The surface we are looking at has a loop region rich in arginine, neighbouring helices that offer hydrophobic side chains, and a helical stretch near the C-terminus where tyrosines mix with polar and greasy residues. It belongs to a bacterial DUF433 domain-containing protein, and our binder is a nanobody.

Here is the target: MRIQIPATVDLAKYIETSMFGDRPHIRGRRVPVATIVHSACSQQWGVSELAYQFSLSEAEVLAALLYYEEHKGDIEAQEMVYQAELDRMNGLYGKD

And the starting nanobody, our first lead: QVQLQESGGGLVQAGGSLRLSCAVSGIHARYNNMYWYRQAPGKQRELVAIIENSGDIYYADSAKGRFTISRDNTKNTVYLQMDNLKPEDTAVYYCNAEYKLQWYWGQGTQVTVSS

Every structure and effect I describe rests on a computer prediction, not a measurement. Residues are numbered sequentially along each chain, not by an antibody scheme.

## Mutant 1

The I27T/E52K/D56V mutant is predicted to leave the nanobody far less able to bind, and the model cannot place it reliably. In the lead, binder I27 rests against target N90, D56 grazes target M19, and E52 lies against target F20 and forms a salt bridge with target R30. Putting lysine beside that arginine is the likeliest culprit, though three swaps arrive together.

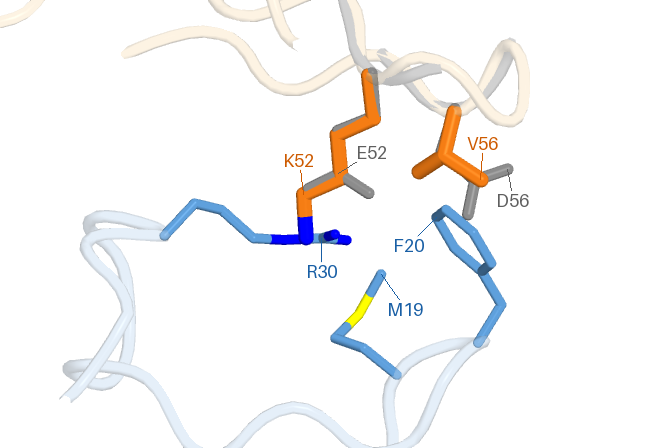
E52K and D56V are overlaid on the lead's pose near target M19, F20 and R30, with old side chains gray, new ones orange and target residues blue. In every panel, a dashed line is a polar contact in that particular model; the discussion ignores those that don't recur across predictions.

## Mutant 2

With N53G, predicted binding holds. Glycine gives up this CDR2 asparagine's hydrogen bond to target Y82 and makes no lasting contact, so that bond seems dispensable. With nothing gained, the lead stays.

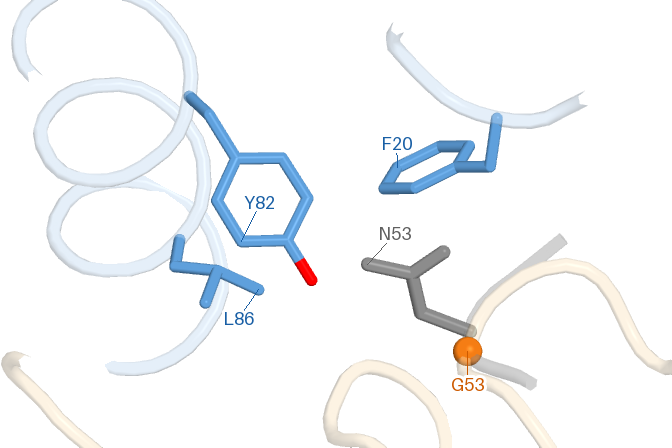
N53G is shown with target F20, Y82 and L86.

## Mutant 3

In the presence of N33E/Y99H/L101E, modelled binding appears greatly diminished, with no dependable pose. In the lead, binder N33 hydrogen-bonds to target Y82, Y99 to target D87, and L101 nestles against target A34 and H38. A charge in that snug spot is plausibly costly, but we cannot separate the swaps.

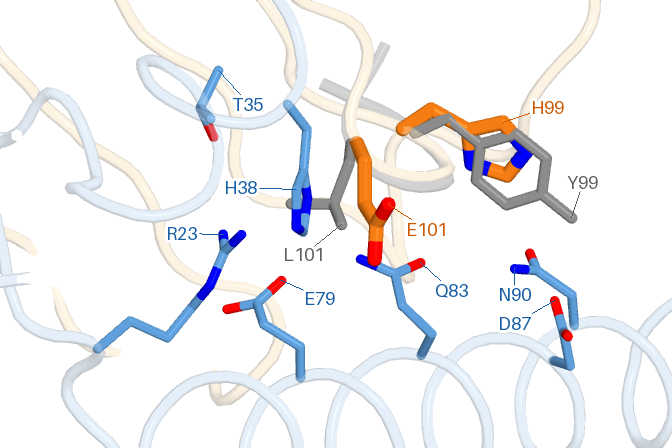
L101E and Y99H are shown with target T35, H38, D87 and N90.

## Mutant 4

Now take G26E/E98R. The predicted call is sharply reduced binding, and the complex becomes uncertain. Binder G26 has no persistent contact to lose, but E98, in CDR3, forms a salt bridge with target R23 and a hydrogen bond with target T35. Reversing its charge probably turns attraction into repulsion.

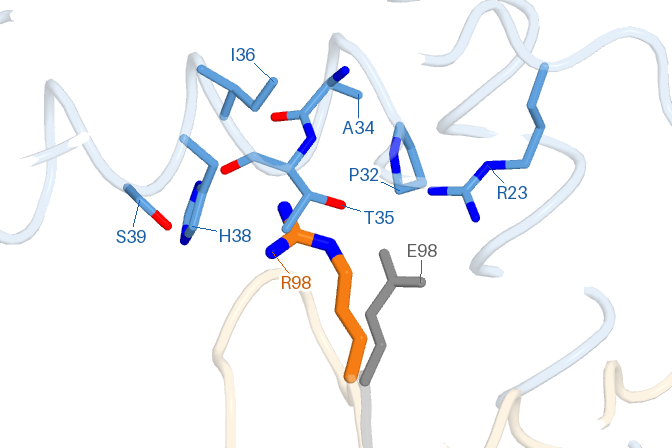
E98R is overlaid on the lead's pose near target R23, P32 and T35.

## Mutant 5

In terms of predicted binding, L101V makes the nanobody inferior to the current lead. Valine is still hydrophobic but one carbon shorter, so it may fit less well against target A34 and H38. Without a trustworthy pose, that remains an inference.

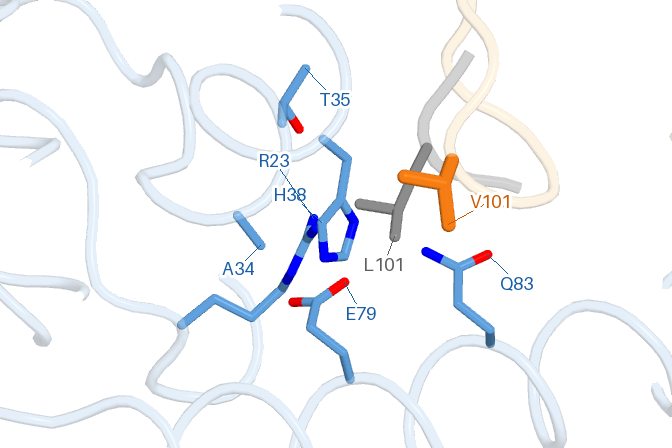
L101V is shown with target A34, T35 and H38.

## Mutant 6

The E98K mutant is expected to be far less able to bind, and no convincing arrangement emerges. Here the charge reversal stands alone, which supports the idea that target R23 needs an acidic partner.

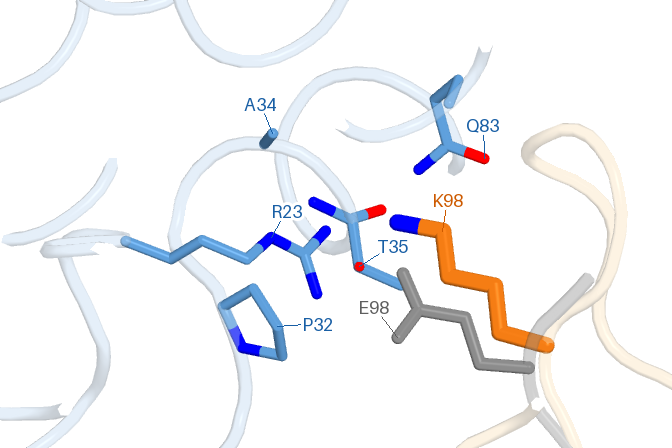
E98K is overlaid on the lead's pose near target R23 and T35.

## Mutant 7

With Y58L/W103F, predicted binding improves. In CDR2, leucine gives up the tyrosine's hydrogen bond to target R30, but still leans on that residue and also reaches target G28. In CDR3, phenylalanine covers target V31, T35 and F54, as tryptophan does, while binder L101 gains contact with target T35. The smaller ring may let the loop settle closer, though either swap could be responsible. Both carry forward into the new lead.

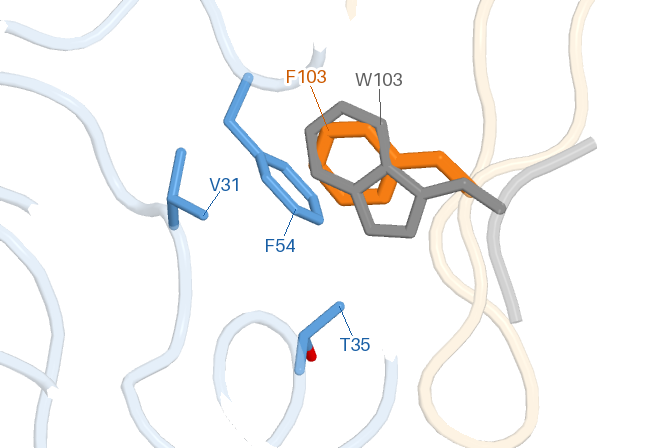
W103F is shown with target V31, T35 and F54.

## Mutant 8

In the presence of Y31H/N32M/K100R, computed binding appears enhanced. In CDR1, H31 keeps the contact with target M89 and adds packing and a hydrogen bond to target N90, while M32 loses the asparagine's bond to that residue. Binder R100 preserves the lysine's salt bridge to target D87.

The neighbours shift too. The binder's own R30 meets target Y93, and E98 settles against target P32 and T35, while binder H28 lets go of target N90 and L58 leaves target R30. No single swap can take the credit, and all three join the lead.

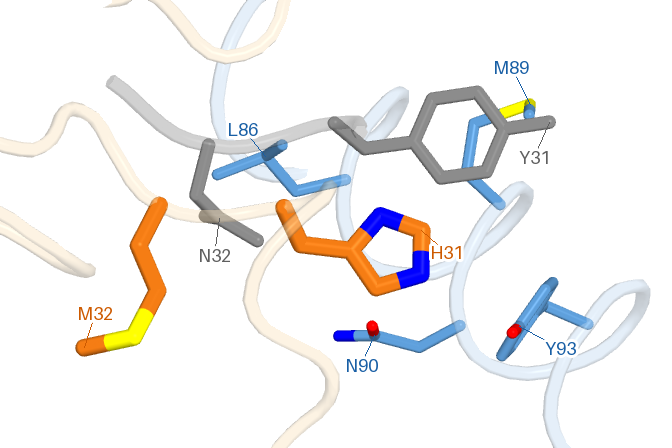
Y31H and N32M are shown with target M89, N90 and Y93.

## Mutant 9

Now take I50P/Y99F. The prediction is much weaker binding, with no reliable placement. In the current lead, binder I50 touches target R30, while Y99 touches target L86 and hydrogen-bonds to target N90. Proline could distort the strand entering CDR2, and phenylalanine lacks tyrosine's hydroxyl, so either may contribute.

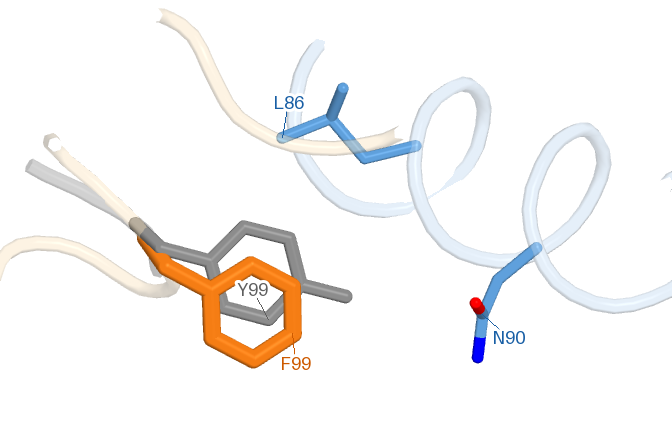
Y99F is shown with target L86 and N90.

## Mutant 10

For predicted binding, E98R/F103E is far inferior to the current lead, and its pose is unresolved. Arginine again removes the acid facing target R23, and glutamate replaces a ring lying on target V31 and F54. Both look like chemical mismatches, though we cannot tell what F103E costs alone.

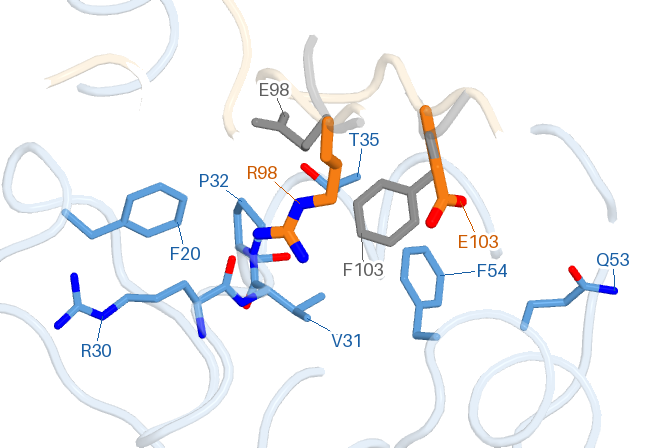
F103E and E98R are overlaid on the lead's pose near target V31, P32, T35 and F54.

## Mutant 11

The H31L swap is predicted to leave the nanobody better able to bind. Leucine loses the hydrogen bond to target N90, yet stays against target M89 and N90 and extends to Y93. Binder R30 gains a hydrogen bond to target Y93, and R100 picks up target L86, while Y99 loses its contacts with target L86 and N90. Hydrophobic coverage of this helix seems worth more than the lost bonds. This mutant becomes the lead.

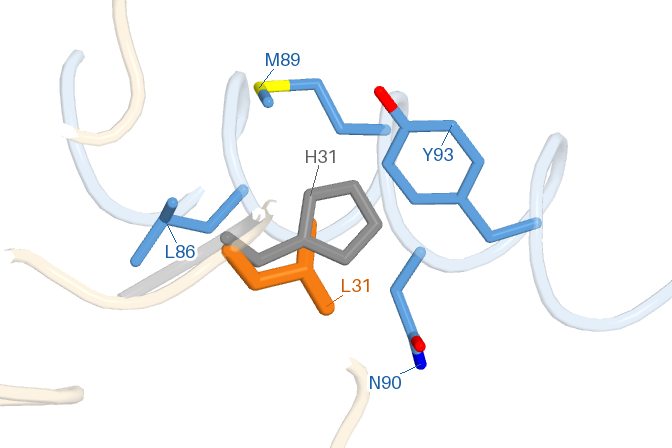
H31L is shown with target L86, M89, N90 and Y93.

## Mutant 12

With R30K/L101P, predicted binding worsens severely, and the model finds no secure fit. In the lead, binder R30 lies against target Y93 and hydrogen-bonds to it. Binder L101 contacts target A34, T35 and H38, with a backbone hydrogen bond to that histidine. Proline restricts the backbone and has no amide hydrogen, so it may disrupt CDR3, though the lysine may also cost something.

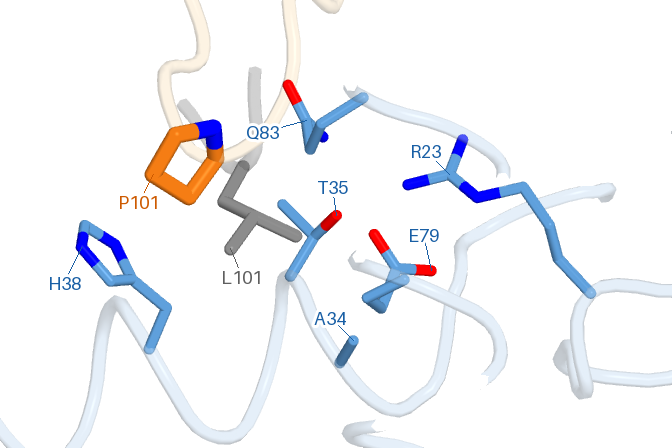
L101P is overlaid on the lead's pose near target A34, T35 and H38.

## Mutant 13

In the presence of E98T, modelled binding appears greatly diminished, with no credible pose. Threonine is neutral, so repulsion cannot be the whole story at this position. What it shares with lysine and arginine is the loss of the carboxylate, which suggests that the salt bridge to target R23 itself matters.

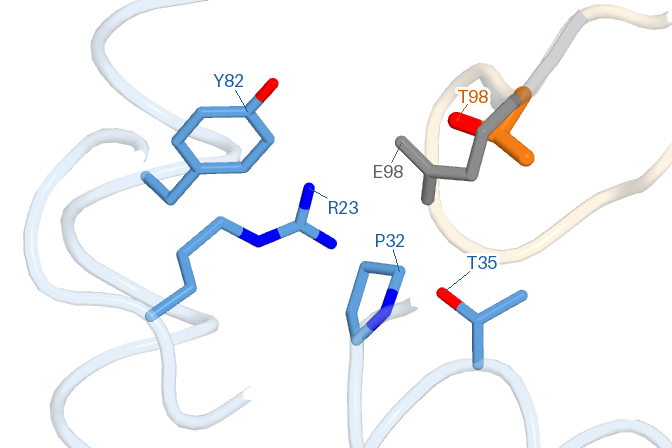
E98T is overlaid on the lead's pose near target R23, P32 and T35.

## Mutant 14

Now take I50L/L101V. The predicted call is reduced binding. Binder L50 still touches target R30, and V101 still touches target A34, T35 and H38, but the backbone hydrogen bond to H38 disappears. Because L101V also sets back the starting design on its own, valine is the stronger suspect.

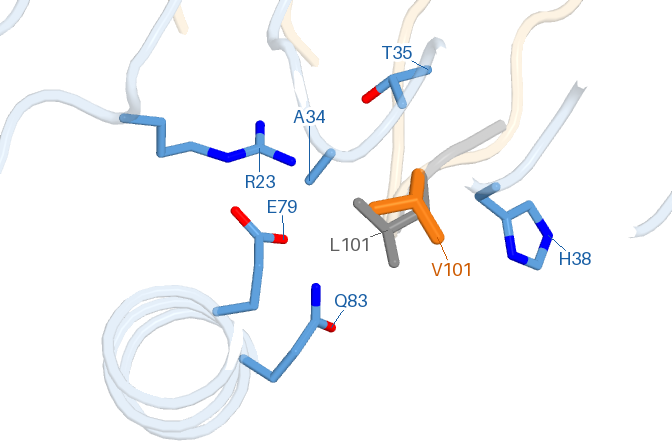
L101V is shown with target A34, T35 and H38.

## Mutant 15

In predicted binding, H28F is on par with the current lead. Phenylalanine keeps the contact with target Y93 and adds target G94, so this CDR1 position seems to accept either ring. The lead keeps its histidine.

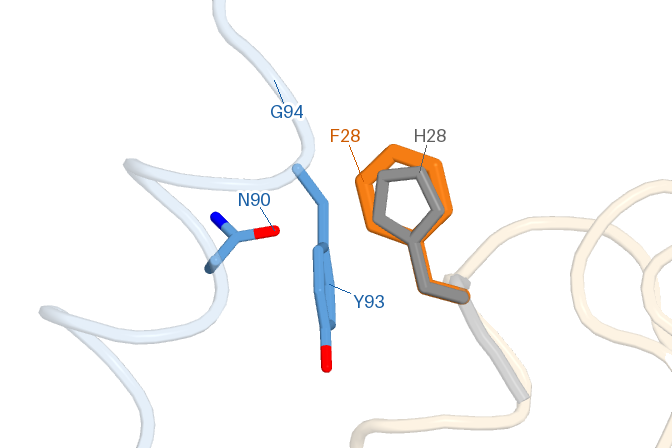
H28F is shown with target N90, Y93 and G94.

## Mutant 16

The H28R/L31F/M32S mutant is expected to be less able to bind. Binder R28 leaves target Y93 and only brushes target N90 and G94. Binder F31 touches the same residues as leucine, and position 32 stays out of steady contact.

Elsewhere, binder R30 loses its hydrogen bond to target Y93, and framework Y37 leaves target S55. Framework R45 gains packing there but loses its bond to the backbone of target Y52. A looser hold on target Y93 may explain the decline, though no swap is isolated.

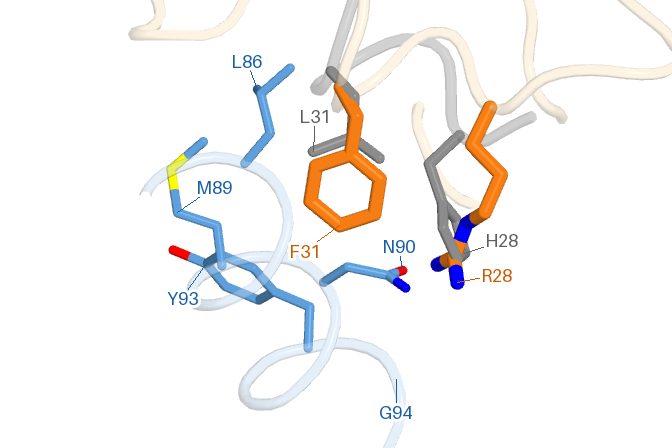
L31F and H28R are shown with target M89, N90, Y93 and G94.

## The resulting design

The best design is mutant 11, which carries Y31L/N32M/Y58L/K100R/W103F relative to the start. It is predicted to bind far better than the starting nanobody, through a confidently modelled interface.

Here is its sequence: QVQLQESGGGLVQAGGSLRLSCAVSGIHARLMNMYWYRQAPGKQRELVAIIENSGDILYADSAKGRFTISRDNTKNTVYLQMDNLKPEDTAVYYCNAEYRLQFYWGQGTQVTVSS

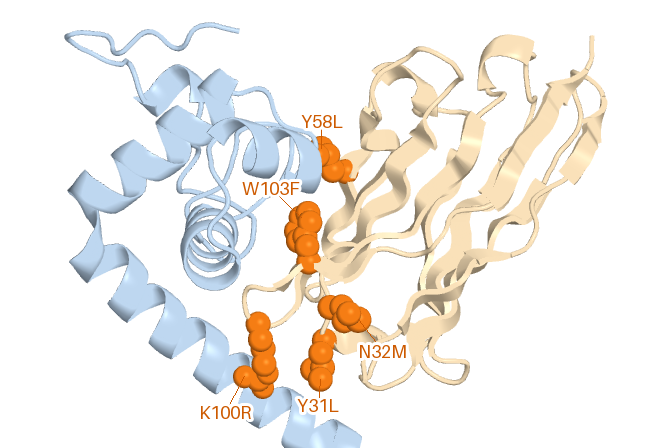
The whole final complex has the target in pale blue, the binder in pale orange and the side chains that differ from the start as orange spheres.

So what does this target want? Above all, the predictions favor glutamate at binder position 98, paired with target R23 and T35. Around it in CDR3, they favor leucine at 101 against target A34 and H38, an aromatic ring at 103 over target V31 and F54, and a positive side chain at 100 facing target D87, although the swaps at 100 and 103 are never tested alone.

In CDR1, they favor leucine at 31 along target M89, N90 and Y93, with a ring at 28 and arginine at 30 also holding that tyrosine. In CDR2, the favored design keeps an acid at 52 and a hydrophobic side chain at 50 against target R30, while position 53 appears forgiving.

The predictions argue against replacing E98 or shortening L101 to valine. More tentatively, because these swaps come in groups, they warn against a positive charge facing target R30, acids at binder positions 101 and 103, and proline at 50 or 101.